# Side-chain swaps in a minibinder against a Photobacterium leiognathi SPOR domain protein

The surface covered by this binder was a patch of strands and flanking helices on a SPOR domain-containing protein from Photobacterium leiognathi. It was rich in arginine and lysine, with tryptophan and proline among them. All structures and binding effects described here were computed, and none was measured.

Target sequence: MTKTEPVVTATTPTPAVAAKASKPKVASVQPVQIALANTTTLLAKNARHYAIQLSASMSWNETKAFVKKNKVQSSTAIYKTRRDGKIWFIVISGDYKTAKQARTAIRALSNELKALRPWPKPYKKIQQEIERLK

Starting binder, 81 residues: NNELTEEELEQEFEIMFKVFLEEIEDILEEKGEEVTEEEEKEYKEAFREFYKKDMPPNGNEGQKKMEKLAEELLEEHRKRQ

Backbone model:
């Protein structure tokens, strides 16, 4: 049975530590910037696929704090939507072909993230929410 | 401000109900149980009342309320067994 062989992630392409012996610049010593995702990227997703919604808040500051506290900036996207006249900031993660695959991924999250009740969200819904702002 | 048509609102409801129902079905499948057609109709009516009154699930608060509804429906299912 040919399964996806997840060899690659287990072999970090470069041991993060010493391979950056070229001077680790904190080189992008720019202030850490947490920003909204490029909506073109999210709109290009397969609408039948799923993300995991990790967080939703009406506060941009709370959304940034959430992403920073949980150290998930590189693995998440943040987008805006409007519901009942209010702006919401939604944090999502991943791209799964089925809701079941997304639920399996949820079970692998840290207990802190699981306590927030993440859930599978179809990209069709995400895309509709993004379009709502236009 | 929110200028969704009735058709768009119904489409959103159907999408969200599908996700809600699939989670219940997955839980019951692990027990070797199924949602009957009658139960699905009941769940959809309950979810529609929740969706109209309490909100679309836009935040952790909405997700918690949705999970509470699911727990109530699963308990009703258990009592029928």
């Amino acid at each position: 049975m040919t399964k996806t062989e997840p060899v690659v992630t287990a072999t970090t392409p470069t041991p993060a530590v010493a391979a950056k012996a070229s001077k680790p610049k904190v080189a992008s010593v720019q202030p850490v910037q947490i920003a909204l995702a490029n909506t073109t990227t999210l709109l290009a997703k397969n609408a039948r696929h799923y993300a995991i919604q990790l967080s939703a808040s009406m506060s941009w500051n709370e959304t940034k704090a959430f992403v920073k506290k949980n150290k998930v900036q590189s693995s998440t996207a943040i987008y805006k939507t409007r519901r009942d006249g209010k702006i919401w900031f939604i944090v999502i993660s991943g791209d799964y072909k089925t809701a079941k695959q997304a639920r399996t991924a949820i079970r692998a999250l840290s207990n802190e993230l699981k306590a927030l009740r993440p859930w599978p969200k179809p990209y069709k819904k995400i895309q509709q929410e993004i379009e709502r702002l236009k | 401000n929110n200028e969704l048509t009735e058709e768009e609102l119904e489409q959103e409801f159907e999408i969200m109900f599908k996700v809600f129902l699939e989670e219940i079905e997955d839980i019951l499948e692990e027990k070797g149980e199924e949602v009957t057609e009658e139960e699905e109709k009941e769940y959809k009516e309950a979810f529609r009342e929740f969706y109209k009154k309490d909100m679309p699930p836009n935040g952790n608060e909405g997700q918690k309320k949705m999970e509470k509804l699911a727990e109530e429906l699963l308990e009703e299912h258990r009592k029928r067994q």

Binder helix 1 lay along the patch, with I15, M16 and V19 against the target's W119, P122, K124 and K125, flanked by salt bridges from E12 and D26. From helix 3, binder Q63 and E67 reached target R117. A script chose the swaps, and each variant was compared with the parent sequence, meaning the best design up to that point.

## Q11E/Y51I

Binder Q11 in helix 1 grazed target Q128, and Y51 in helix 2 grazed target R83 and K125. The variant's predicted affinity was about the same as the parent's. E11 hydrogen-bonded to Q128, but I51 made no lasting contact, the pose shifted, and binder M16 came off target W119. Gains and losses may have cancelled, and neither swap was kept.

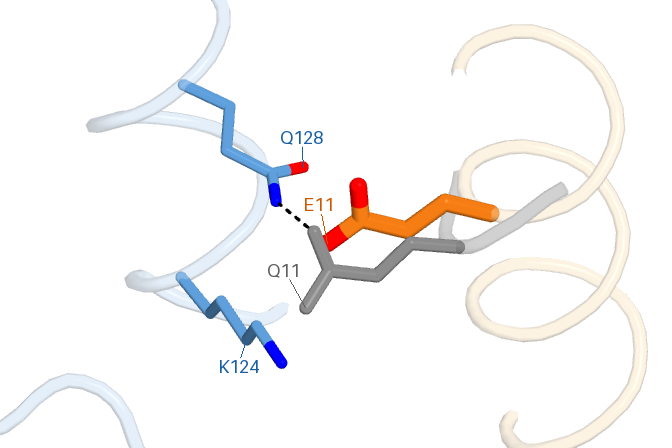
Q11E near target K124 and Q128, with the old side chain in gray, the new one in orange and target residues in blue. Only one of the repeated predictions is pictured each time, with dashes for its possible hydrogen bonds; a bond that most other predictions lack is treated as absent in the text.

## E22R/P57D

Binder E22 in helix 1 brushed target Y50, A99 and R103, while loop residue P57 brushed target Q53 and W119. The computed change in binding was negligible. R22 remained peripheral and D57 packed against target W88. Binder D26 and E29 also picked up target K100, and N58 reached target I90, but these extra contacts did not displace the parent.

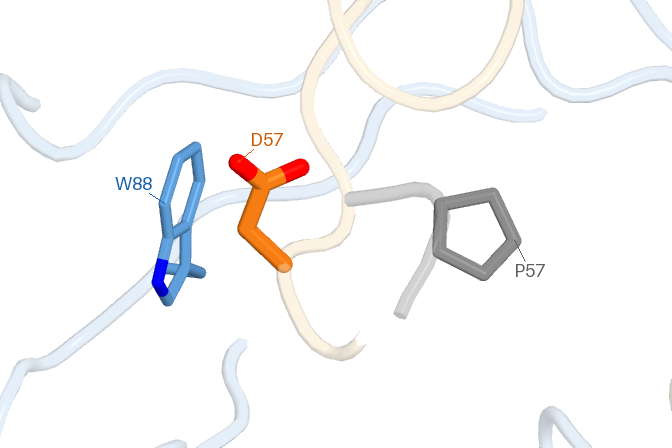
P57D beside target W88, with the old binder laid onto the new pose.

## N2H/E22K

This variant changed binder N2, a loop residue in slight contact with target R82, and again E22. What followed for predicted binding was essentially no net effect. H2 lay against target R132, and K22 only skimmed R103. Both positive replacements had been tolerated, suggesting that the charge of E22 mattered little. The parent stayed.

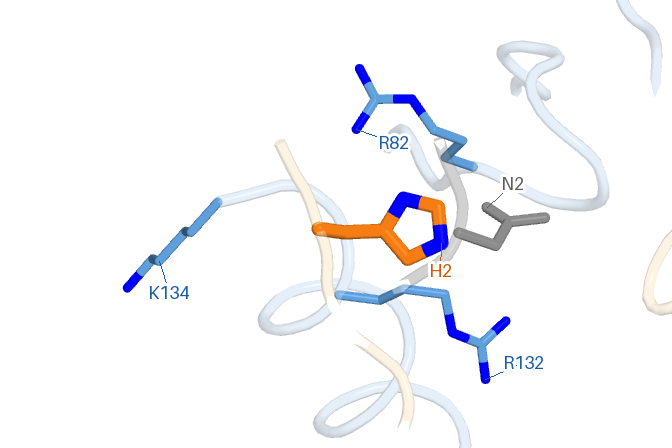
N2H near target R82, R132 and K134, with the old binder laid onto the new pose.

## E12R/N58Y

Binder E12 formed salt bridges with target R83, K125 and R132. Loop residue N58 lightly touched target Q53, A56, R83, I90 and E129. The model indicated impaired binding, and the variant was dropped. It could not be placed reliably on the target. An arginine facing that positive cluster was the likeliest cause, although the bulky tyrosine could have contributed.

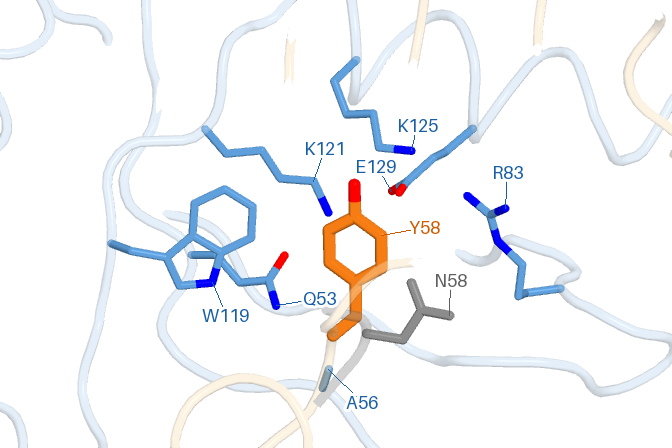
N58Y laid onto the earlier design's pose, among target Q53, A56, R83, W119, K121, K125 and E129.

## L4D/K18L

Binder L4, in the opening loop, just reached target R132, and K18 in helix 1 had no persistent contact. The predicted interaction suffered, so the parent stood. No dependable pose emerged, which such sparse contacts did not explain.

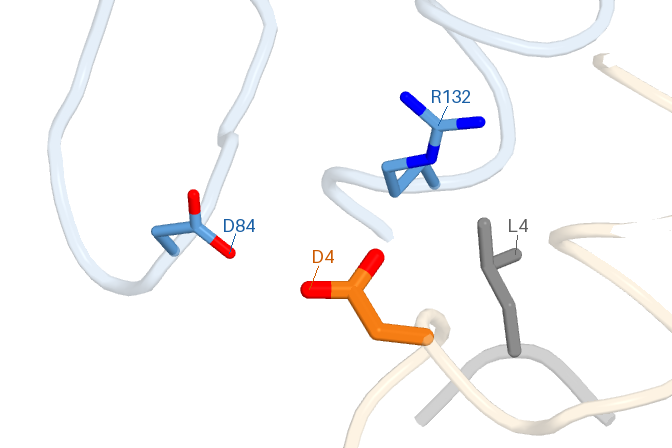
L4D near target D84 and R132.

## I15M/P57I

Binder I15 in helix 1 rested on target P122 and K124, and P57 sat loosely by target Q53 and W119. With these swaps, recognition of the target was predicted to improve, and the variant became the parent sequence.

M15 kept the old contacts and added target K125, while I57 grazed target W119 and K121. Methionine is longer and more flexible than isoleucine, and may have fitted better along the hydrocarbon stems of the lysines. Neither swap was tested alone.

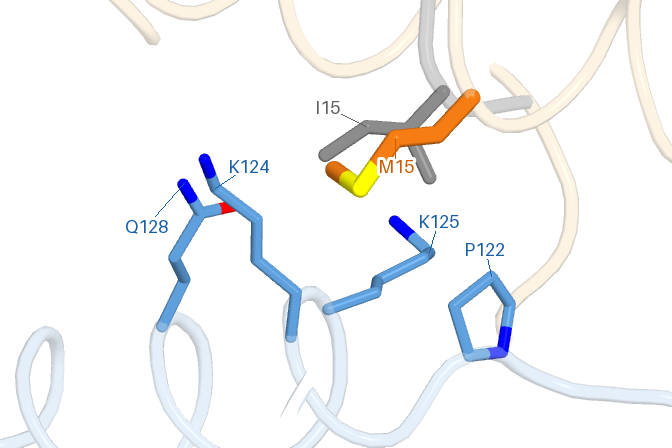
I15M among target P122, K124, K125 and Q128.

## K18A/E30K

In this parent, binder K18 skimmed target Y50, while E30, further along helix 1, had no regular partner. Predicted affinity came out lower than the parent's, and both swaps were discarded.

A18 lost contact and K30 sat close to target R107. Binder D26 traded its salt bridge with target R103 for one with K100, and N58 lost a hydrogen bond to target K121, though I57 gained W88. Repulsion from R107 was a plausible cause, but both variants that replaced K18 had fared worse.

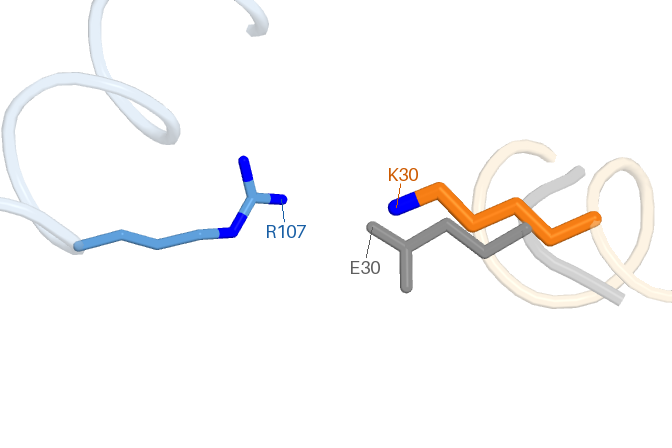
E30K beside target R107.

## N2E/N58P

Binder N2 was now clear of the target, whereas N58 packed against target I90 and hydrogen-bonded to K121 and E129. The calculation showed no appreciable change in binding, leaving the parent in place. E2 brushed target R132, P58 settled against R83 and W88, and binder N60 hydrogen-bonded to the backbone of target L116. The polar contacts of N58 seemed replaceable.

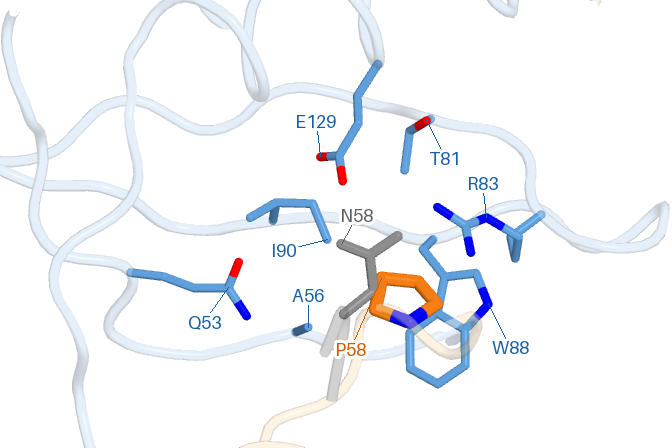
N58P among target Q53, A56, T81, R83, W88, I90 and E129.

## L4I/Q63L

These swaps altered binder L4, now resting on target R132, and Q63 in helix 3, which lay against target R117 and W119. The expected consequence was weaker binding, and the variant was set aside. I4 still met R132, but L63 retained only W119. Glutamine's longer, polar side chain may have suited this site better, though a cost from L4I could not be excluded.

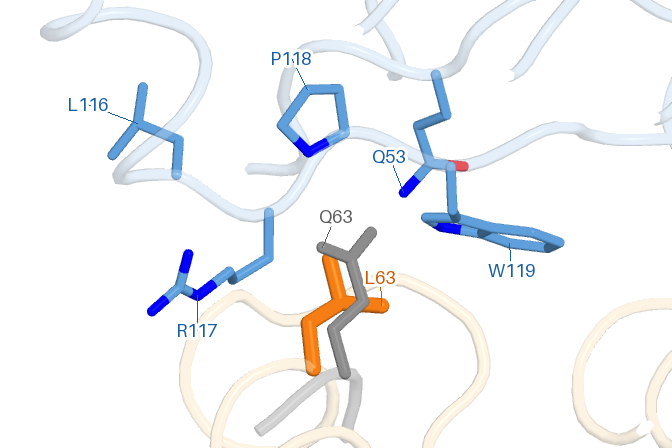
Q63L near target Q53, L116, R117, P118 and W119.

## V19Y/E22W/D26W

All three positions lay along binder helix 1. V19 sat on target P120 and P122, E22 was at the margin near Y50, A99 and R103, and D26 packed against K100 and paired with R103. Modelled binding was severely impaired, and the parent stayed.

No convincing pose was found. Large aromatic rings probably crowded a face where a small valine had fitted, and the aspartate's salt bridge was removed too.

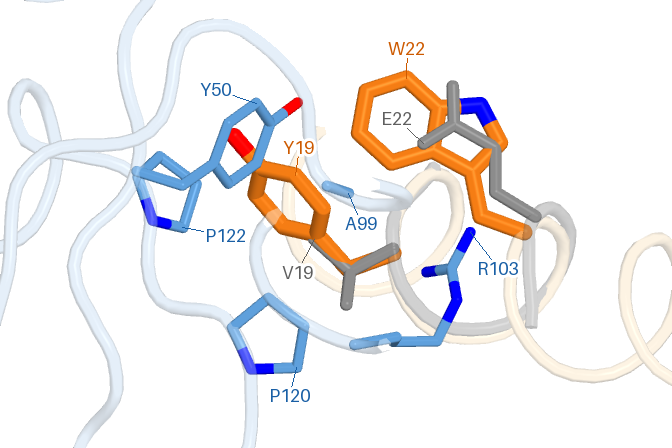
V19Y and E22W laid onto the earlier design's pose, near target Y50, A99, R103, P120 and P122.

## E3D/N58M/A70L

Binder E3 in the opening loop and A70 in helix 3 had no stable target contacts, while N58 met target I90, K121 and E129. The computed interaction benefited, and all three swaps were carried forward.

D3 and L70 stayed off the target, M58 only grazed Q53 and A56, and binder P56 came to rest on target R83. The contacts offered no clear explanation. The loop may have settled differently, or leucine, a good helix former, may have steadied the binder's fold.

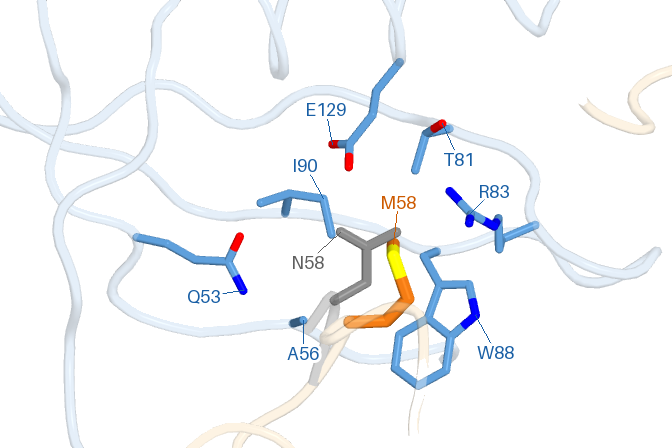
N58M among target Q53, A56, T81, R83, W88, I90 and E129.

## M16I/E22R

Binder M16 in helix 1 lay against target W119 and K125, and E22 was still at the edge by Y50, A99 and R103. Recognition was predicted to deteriorate with this pair, so it was not kept.

I16 touched the same residues, and R22 only brushed R103. Since E22R had been tolerated in an earlier background, suspicion fell on M16I. A side chain branched near the backbone may have fitted the tryptophan less snugly.

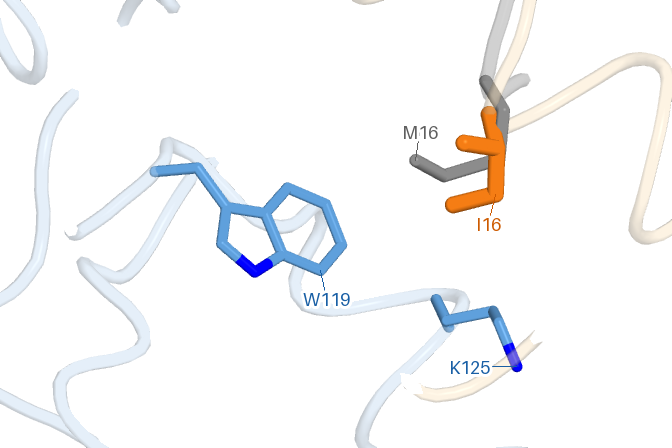
M16I against target W119 and K125.

## D26E/Q63E

Binder D26 engaged target K100 and R103, and Q63 rested on target R117 and W119. Relative to the parent, the variant's modelled affinity was lower, and it was dropped. Yet both glutamates preserved those contacts, and E63 added a hydrogen bond to W119. The contacts did not account for the loss, although neither variant replacing Q63 had matched its parent.

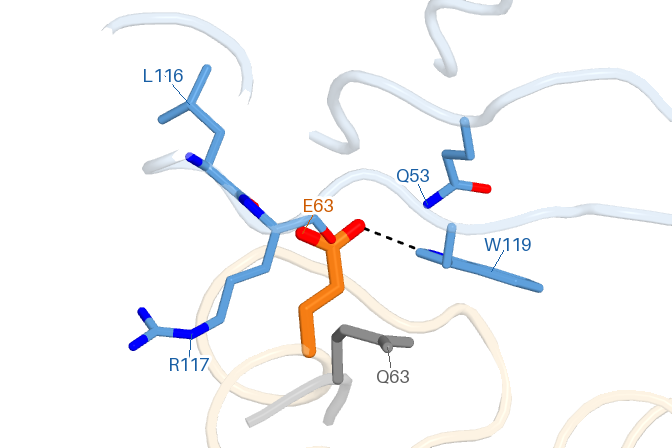
Q63E near target Q53, L116, R117 and W119.

## F13M/K64E

Binder F13 in helix 1 had no consistent target contact, and K64 in helix 3 lay against target R117. The predicted change in binding was an increase, making this the parent sequence.

M13 stayed out of the interface, and E64 still packed against R117. Replacing a positive charge with a negative one beside an arginine plausibly helped, even without a salt bridge. An indirect effect of F13M also remained possible.

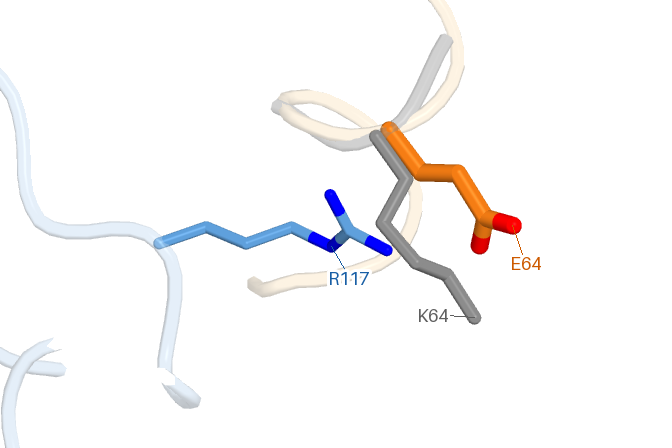
K64E beside target R117.

## E22I/E23L

Two helix 1 glutamates were changed: binder E22, which skimmed target A99 and R103, and E23, which lay on R103. The computed result was poorer binding, and the parent was retained.

I22 packed against A99, and L23 against R103 and W119. Binder E29 and E30 gained salt bridges to target K100 and R107, and Q63 hydrogen-bonded to the R117 backbone. However, binder M16 lost target W119 and N60 lost L116. Disturbing that packing, or removing acids near R103, may have outweighed the gains.

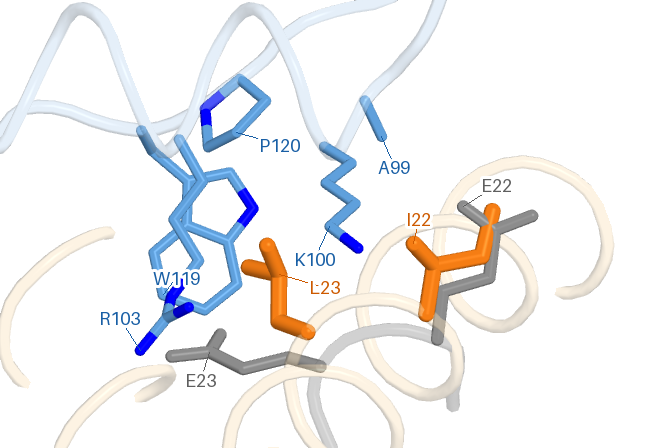
E23L and E22I near target A99, K100, R103, W119 and P120.

## E12M/E22I

Binder E12 bridged to target R83 and R132 and lay along K125, with the like-charged target E129 nearby. E22 again only skimmed A99 and R103. The model pointed to greatly impaired binding, and the variant was discarded.

It had no trustworthy pose. The previous variant had held a pose with E22I, which implicated E12M. Together with E12R, this suggested that the basic cluster needed a negative partner.

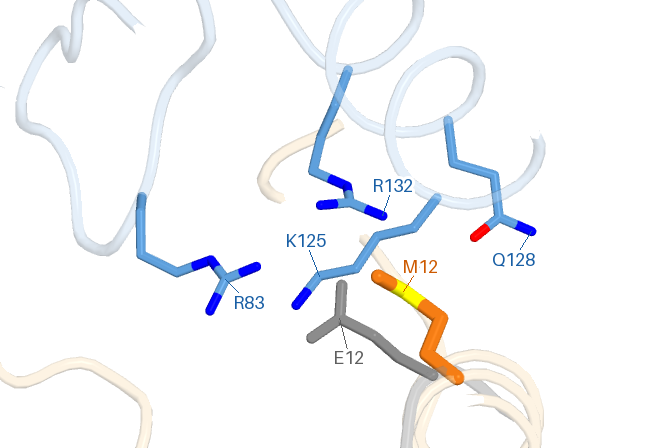
E12M laid onto the earlier design's pose, near target R83, K125, Q128 and R132.

## M55A/M66N

Binder loop residue M55 packed against target R83 and hydrogen-bonded to it through the backbone. M66 in helix 3 made no sustained contact. The predicted interaction strengthened, and both swaps were kept. Neither A55 nor N66 held a target contact, and binder N60 came off target L116, so the contacts left the improvement unexplained.

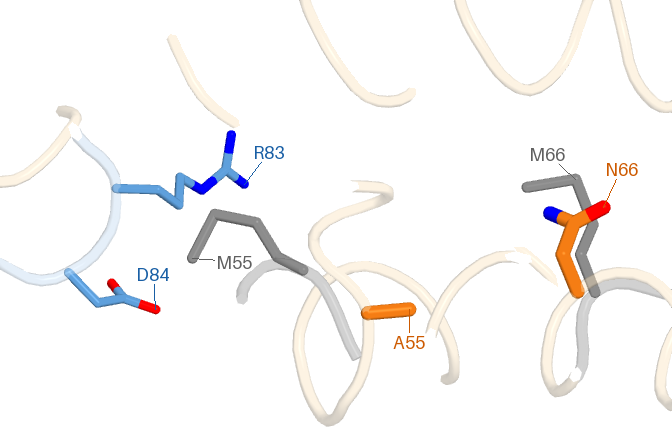
M55A and M66N, with target R83 and D84.

## The resulting design

That last variant was the best overall, with a confidently modelled interface and predicted binding far better than at the start. It carried E3D/F13M/I15M/M55A/P57I/N58M/K64E/M66N/A70L.

Final sequence: NNDLTEEELEQEMEMMFKVFLEEIEDILEEKGEEVTEEEEKEYKEAFREFYKKDAPIMGNEGQEKNEKLLEELLEEHRKRQ

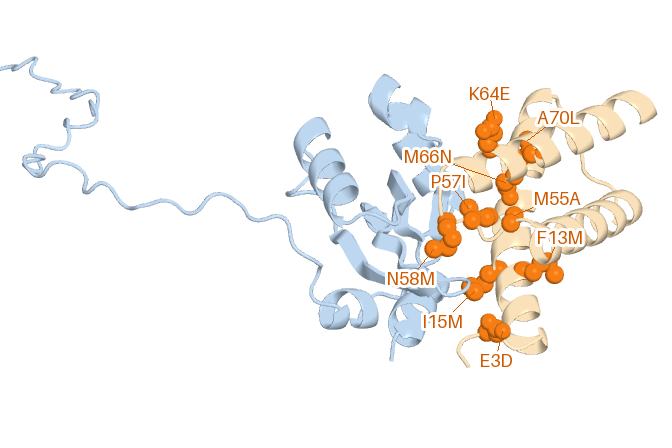
The final complex, with the target in pale blue, the binder in pale orange and side chains that differ from the start as orange spheres.

## What this target wants from a binder

The predictions favored acidic side chains facing the target's basic ones. The strongest case was binder E12, against target R83, K125 and R132. Binder E23 and D26 met target R103, while E64 and E67 met R117.

Between these, the favored side chains were nonpolar and moderate in size: binder M15 on target P122, K124 and K125, M16 on W119 and K125, and V19 on P120 and P122. In the final model, binder I57 and Q63 also covered target W119, M58 lay on R83 and W88, and L4 rested on R132.

The predictions argued against losing the acid at binder position 12, loading positions 19, 22 and 26 with aromatics together, or putting a lysine near target R107. They also leaned toward keeping binder L4, M16, K18 and Q63. Because the swaps came in groups, these preferences were inferences, and extra contacts alone were a poor guide to predicted binding.